The target is a bacterial DUF1902 domain-containing protein.

Target sequence: MSLYRLFFPQKDPKYIKSQYNIPDVISWQIELNKNGLVATSTELPGLVTNAKNPEELLEMINDAVLEYFDVPKRESDYIFDTLNLHGQGTVLLK

Starting minibinder sequence: DEIRIYELEAKNGEEFTATLTIGKDEINVNVSSKKNRLPMTFKPSPDSGLTIKKDLDKILDIILEVIIVWFIALEE

Predicted starting complex, target first:
Amino acid sequence: MSLYRLFFPQKDPKYIKSQYNIPDVISWQIELNKNGLVATSTELPGLVTNAKNPEELLEMINDAVLEYFDVPKRESDYIFDTLNLHGQGTVLLK
Amino acid sequence: DEIRIYELEAKNGEEFTATLTIGKDEINVNVSSKKNRLPMTFKPSPDSGLTIKKDLDKILDIILEVIIVWFIALEE
Repeated sequence: MSLYRLFFPQKDPKYIKSQYNIPDVISWQIELNKNGLVATSTELPGLVTNAKNPEELLEMINDAVLEYFDVPKRESDYIFDTLNLHGQGTVLLK
Repeated sequence: DEIRIYELEAKNGEEFTATLTIGKDEINVNVSSKKNRLPMTFKPSPDSGLTIKKDLDKILDIILEVIIVWFIALEE
């Protein structure tokens, strides 16, 4: 959590989605190129971002979506509950 | 097309199923649980130097890292 968020708390993603008419689900085509990853929304024209690795891509997607729907930076750093989560999961591959 | 199914568990105990349909030029990924769903398509571009036929293991590692970052790192 950044120092900025201590003064401007992150608003509830559900509230942000409702206020700015952001879809609950956005589908992505992810292209792997020599510089990293490019994510392009399949439904929302002009919604595209890139990153050098998957962790950065999650941040870039949240940033790009918030910018696409004109969400002020003071209100939110993320809006997808399943996209930018804190903590680590355990992967059990079978 | 080849299908691979991965059963995953997030730190908060939520169980996910990742179904990968491995085609010639792209991999379609459906990650789902009782609460969440995210459809994704992964494509290696020509400039990556990667093809699904030759580099599947590397591409799968990237896909699984995306899934882990996006779905498994859930806050409890």

All structures and binding outcomes described here are computed predictions, not measurements.

## Step 1: K43W, S45Y, I68Y

How does the starting binder, the first parent sequence, respond to K43W, S45Y and I68Y?

Prediction: The modelled interaction gets weaker. In the parent sequence, K43 in strand 4 hydrogen-bonds to target Q29, loop residue S45 touches target E31 and N33, and helix residue I68 meets target V91. Aromatic rings may crowd these sites, but the variant cannot be placed reliably.

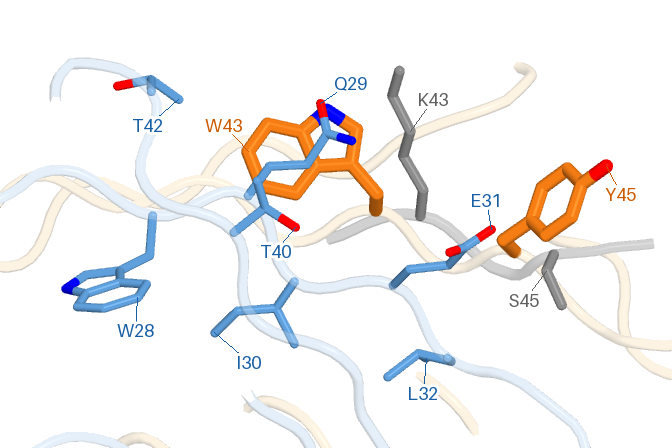
K43W and S45Y overlaid on the parent pose near target Q29 to L32, with old side chains gray, new ones orange and target residues blue. Only one of the repeated predictions is pictured each time, with dashes for its possible hydrogen bonds; a bond that most other predictions lack is treated as absent in the text.

## Step 2: Y6F, S45G, I68V

What if Y6F, S45G and I68V trim the binder's side chains?

Prediction: The edits are predicted to be tolerated, but are not kept. Binder F6 still meets target L93, while V68 only grazes target V91. G45 gives up serine's packing but retains backbone pairing with target L32, which needs no side chain.

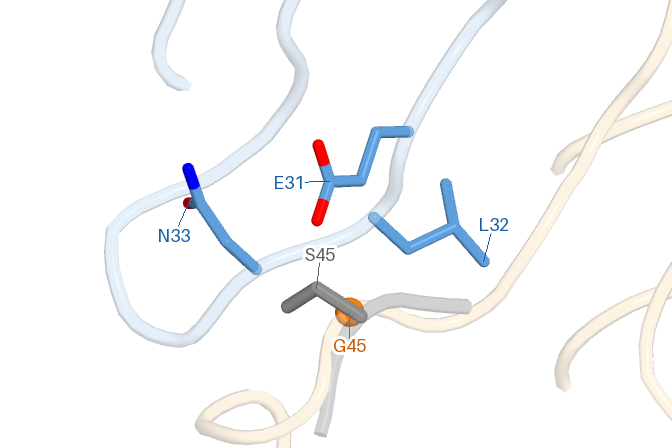
S45G beside target E31, L32 and N33.

## Step 3: E75S

Does E75S, at the end of the binder's helix, matter?

Prediction: It is predicted to improve binding and joins the parent sequence. Neither residue contacts the target steadily, so the effect may be indirect. Elsewhere, binder P39 gains contact with target S27 and a backbone hydrogen bond with target W28.

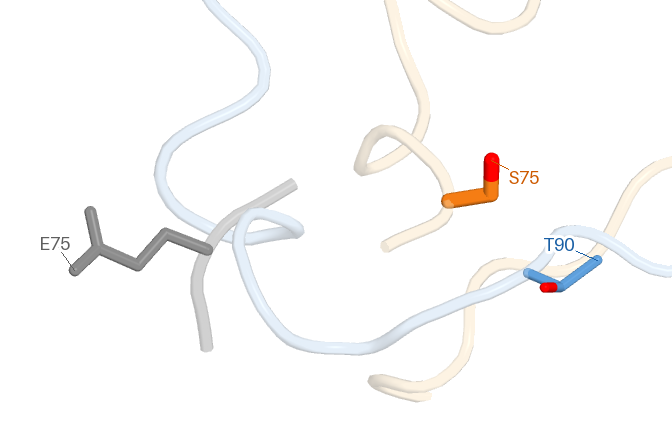
E75S near target T90, with the old binder overlaid on the new pose.

## Step 4: F42K, I62L, A73L

How do F42K, I62L and A73L fare together?

Prediction: They are predicted to be severely damaging, leaving no dependable pose. Binder F42, I62 and A73 originally rest on target I30, L32 and L85, respectively. A charged lysine against nonpolar I30 is a plausible cause, though it is not tested alone.

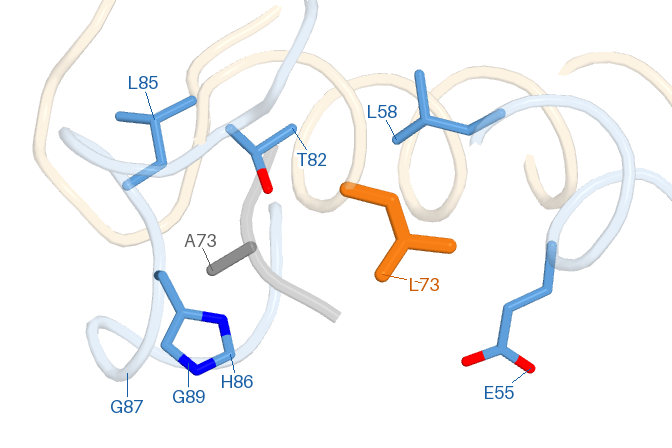
A73L overlaid on the parent pose near target L58, T82 and L85.

## Step 5: P39L, P44I, S45Y

What happens when P39L and P44I replace prolines in strand 4, alongside S45Y?

Prediction: The combination is predicted to impair binding, and its contacts are uncertain. In the parent sequence, P39 lies against target V25 and S27, while P44 just brushes target L32. S45Y recurs from step 1, making it suspect without isolating it.

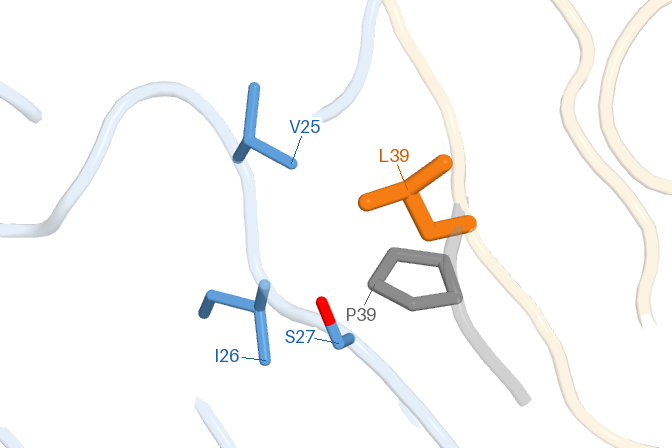
P39L beside target V25, I26 and S27.

## Step 6: R37P, V66L, A73S

What follows from R37P, V66L and A73S?

Prediction: These edits are predicted to be deleterious, with no reliable pose. Beforehand, binder R37 skims target V25, V66 meets target P54, and A73 meets target L85. Proline could distort strand 4, or the helix edits could spoil nonpolar packing.

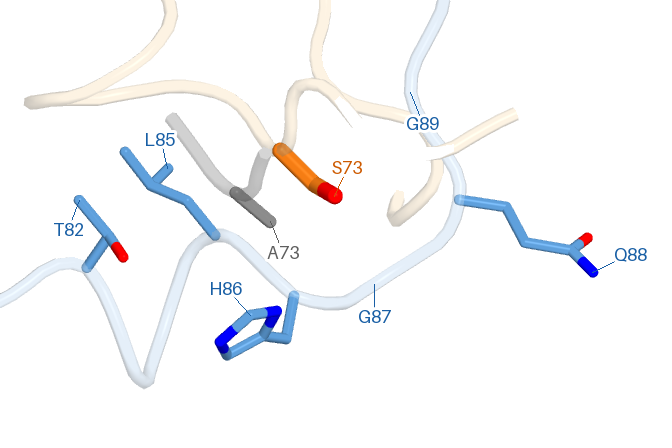
A73S near target T82, L85 and G89.

## Step 7: L74R

Does adding a charge to the helix with L74R make a difference?

Prediction: The edit is predicted to be neutral and is not retained. Binder L74 has no lasting target contact, whereas arginine reaches target F80. An extra contact does not necessarily make a better design.

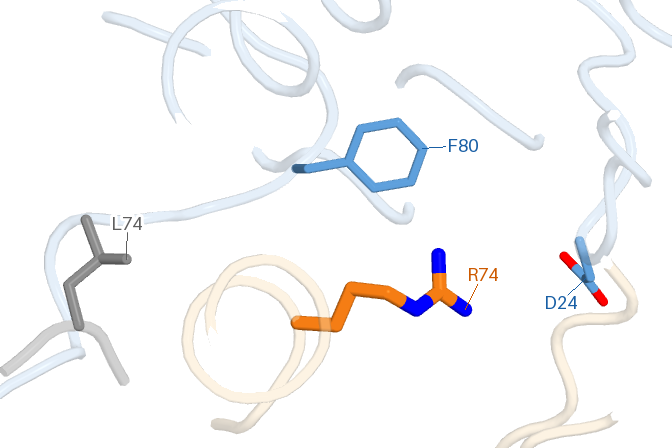
L74R near target D24 and F80, with the old binder overlaid on the new pose.

## Step 8: P39I, V69L, F71V

How does the binder take the nonpolar swaps P39I, V69L and F71V?

Prediction: The modelled interaction gets much weaker, and the binder's placement becomes uncertain. In the parent sequence, P39 pairs with the backbone of target W28, V69 touches target L58, and F71 has no steady partner. This step cannot separate their effects.

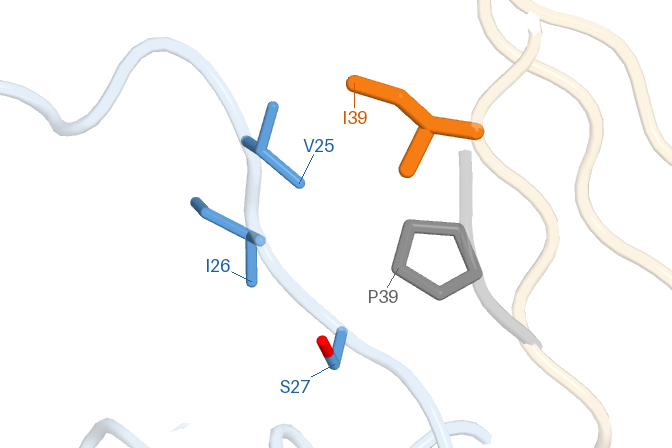
P39I overlaid on the parent pose beside target V25, I26 and S27.

## Step 9: S75N

What does the slightly larger polar side chain of S75N do?

Prediction: It is predicted to be neutral, so serine stays. Neither residue engages the target consistently from this end of the helix.

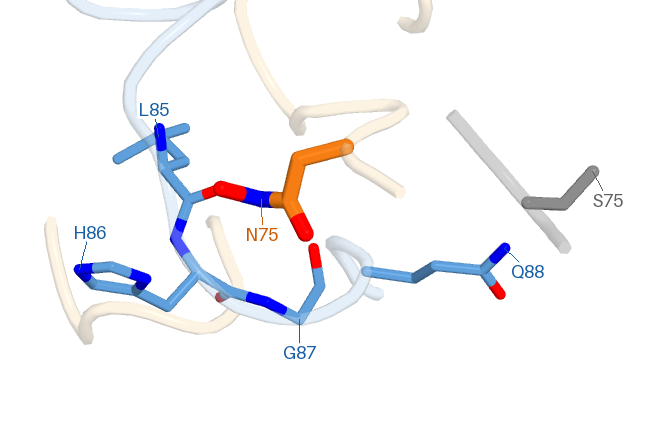
S75N near target L85 to Q88, with the old binder overlaid on the new pose.

## Step 10: V66F

What if V66F puts a ring in the middle of the helix?

Prediction: The edit is predicted to impair binding. Binder F66 keeps valine's contact with target P54 and adds target I30, L37 and L57. These gains do not explain the result, although the ring may be too bulky for a comfortable fit.

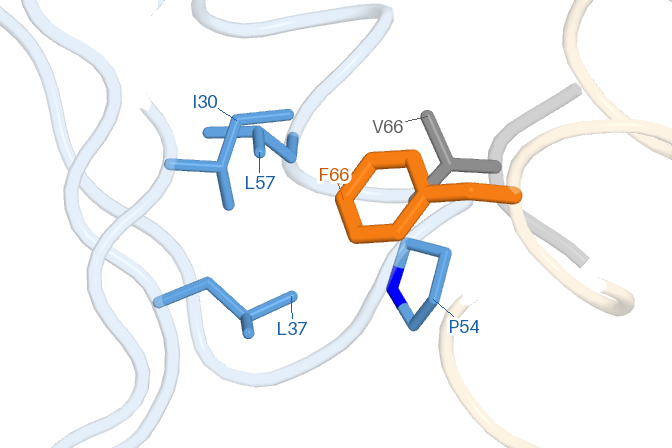
V66F among target I30, L37, P54 and L57.

## Step 11: P39F

How does strand 4 respond to P39F?

Prediction: It is predicted to be highly deleterious, and no trustworthy pose emerges. Proline's compact ring may fit against target V25 and S27 while setting the binder's backbone to pair with target W28, something phenylalanine may not reproduce.

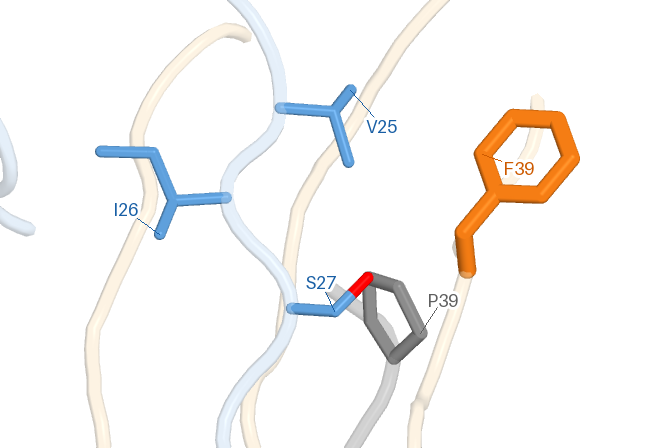
P39F overlaid on the parent pose beside target V25, I26 and S27.

## Step 12: I62H

What is the effect of I62H in the helix?

Prediction: The modelled interaction gets far weaker. Binder I62 makes a nonpolar contact with target L32. Histidine's contacts are unresolved, but burying its polar ring there is probably costly.

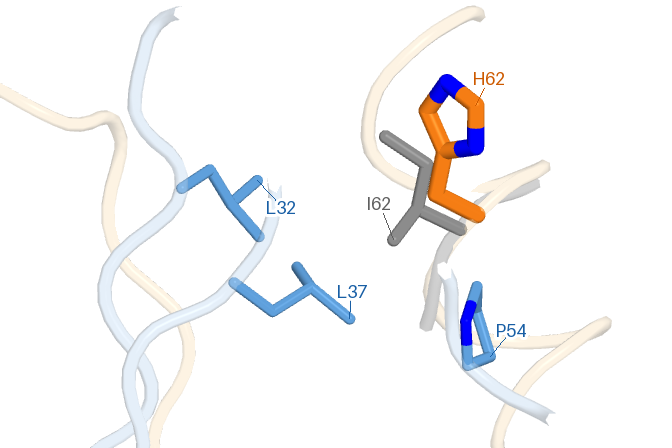
I62H overlaid on the parent pose near target L32, L37 and P54.

## Step 13: L8K

How does L8K in strand 1 fare?

Prediction: It is predicted to be damaging, with an uncertain pose. Binder L8 sits against target V91, and charged lysine is likely a poorer partner for that hydrophobic side chain.

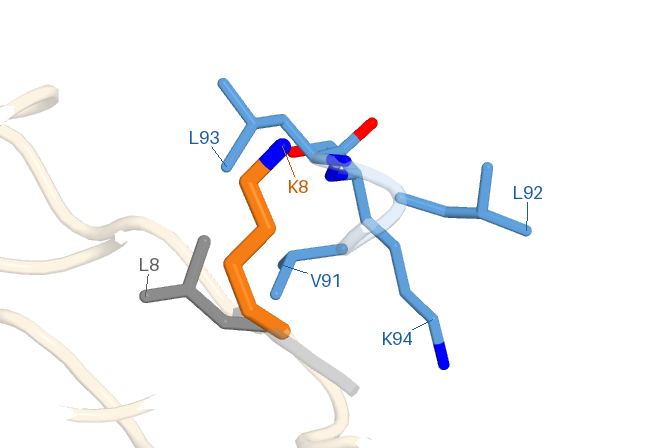
L8K overlaid on the parent pose beside target V91 to K94.

## Step 14: P39I

What does P39I do by itself?

Prediction: It is predicted to impair binding severely, which could suffice to explain step 8. Proline's contacts with target V25, S27 and W28 give way to an unreliable pose. Alongside the leucine and phenylalanine variants, this suggests that hydrophobicity cannot replace proline's shape.

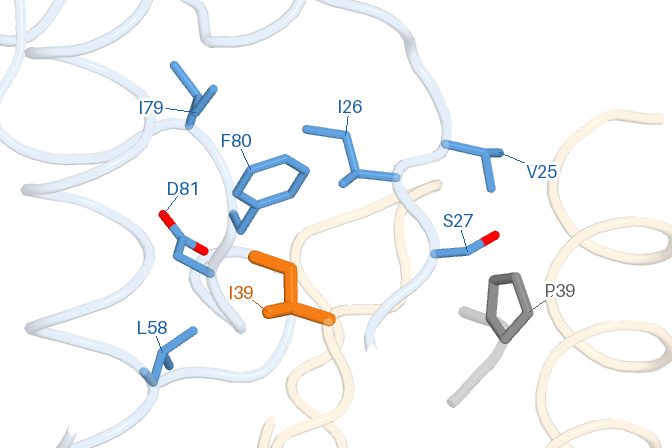
P39I overlaid on the parent pose near target V25, S27 and F80.

## Step 15: E7Y, N12M, W70Y

What comes of combining E7Y, N12M and W70Y?

Prediction: The modelled interaction gets weaker, and the new contacts are unclear. In the parent sequence, E7 touches target K94, N12 has no stable partner, and W70 spans target L58, I61 and F80. Tyrosine may cover that nonpolar patch less fully, though the other edits could contribute.

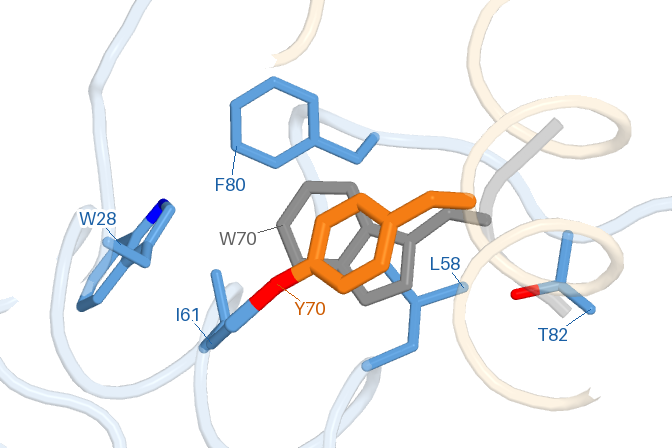
W70Y among target W28, L58, I61 and F80.

## Step 16: E65F

What if E65F trades a charge on the helix for a ring?

Prediction: This is predicted to be very damaging. Binder E65 leans on target P54, which might seem to suit a nonpolar partner, yet the variant finds no convincing pose. The contacts do not reveal why.

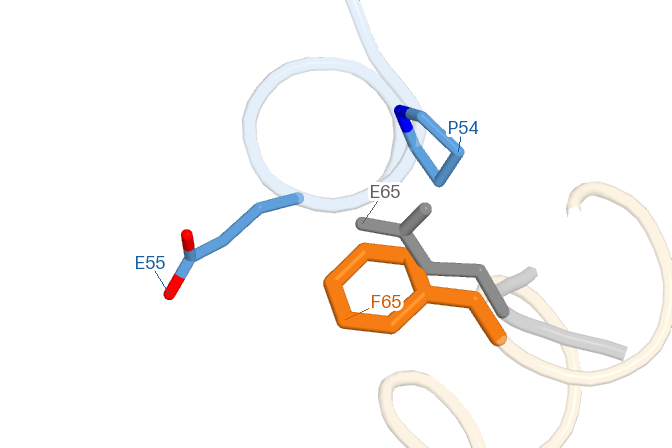
E65F overlaid on the parent pose beside target P54 and E55.

## Step 17: S45G, V69L, E76N

How do S45G, V69L and E76N act together?

Prediction: They are predicted to be beneficial, and all enter the parent sequence. Binder L69 reaches target P54, E55 and L85, where valine met target L58, and terminal N76 gains contact with target D81. Binder G45 keeps its backbone pairing with target L32, K43 picks up target E31, and D47 loses its hydrogen bond to target K34. Leucine's longer reach may help, but no edit can be credited alone.

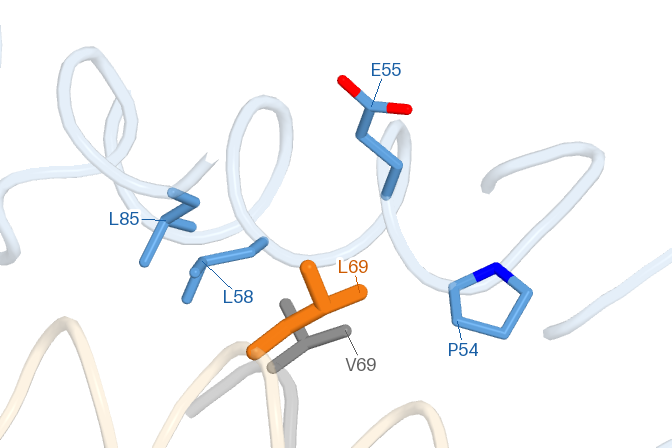
V69L among target P54, E55, L58 and L85.

## Step 18: F71V

What does F71V do alone in this parent sequence?

Prediction: It is predicted to be strongly advantageous and is kept. Unlike phenylalanine, binder V71 settles against target V91, and binder K11 gains a backbone hydrogen bond with target T90. The smaller side chain may let this target strand sit closer.

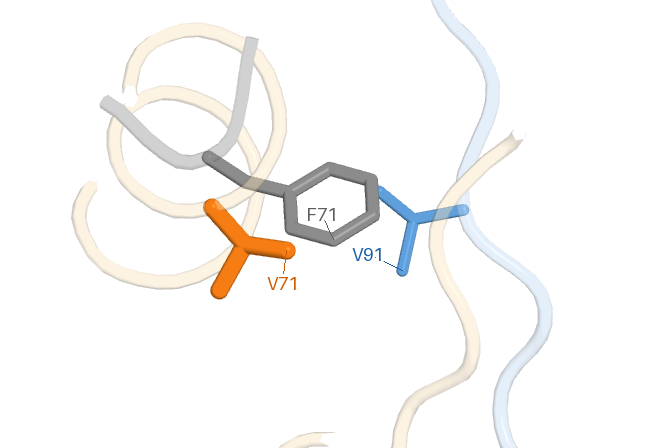
F71V beside target V91.

## What the target wants

The best design carries S45G, V69L, F71V, E75S and E76N. Its interface is modelled with confidence, and its predicted binding is far better than that of the starting binder.

Final sequence: DEIRIYELEAKNGEEFTATLTIGKDEINVNVSSKKNRLPMTFKPGPDSGLTIKKDLDKILDIILEVIILWVIALSN

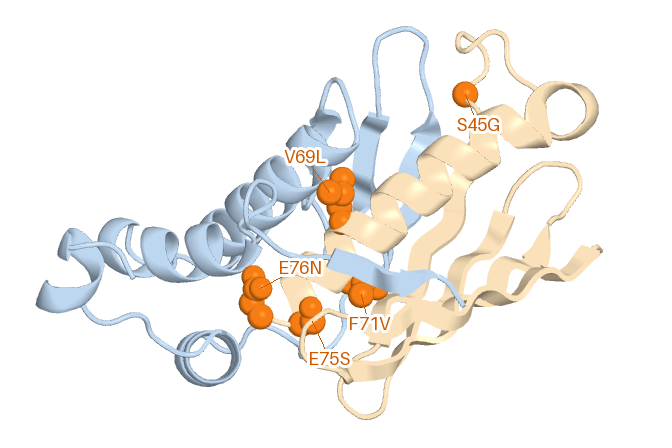
The final complex, with the target pale blue, the binder pale orange and side chains that differ from the start as orange spheres.

The predictions favor backbone pairing along two stretches of the target: binder positions 39 to 45 with target W28, I30 and L32, and binder positions 7 to 11 with target T90, L92 and K94. Proline is preferred at binder position 39, and a small residue suits position 45. Nonpolar side chains accompany this pairing, with binder F42 on target I30, I62 on target L32, and L8 on target V91 and L93.

On the binder's helix, the favored arrangement puts E65 and compact V66 against target P54, L69 and large W70 around target L58, and I68, small V71 and I72 against target V91. The predictions argue against larger hydrophobic residues at binder position 39, phenylalanine at 65, 66 or 71, and polar or charged replacements at 8 and 62. Lysine at 42 and tyrosine at 45 also look unfavorable, although that evidence comes only from combined edits.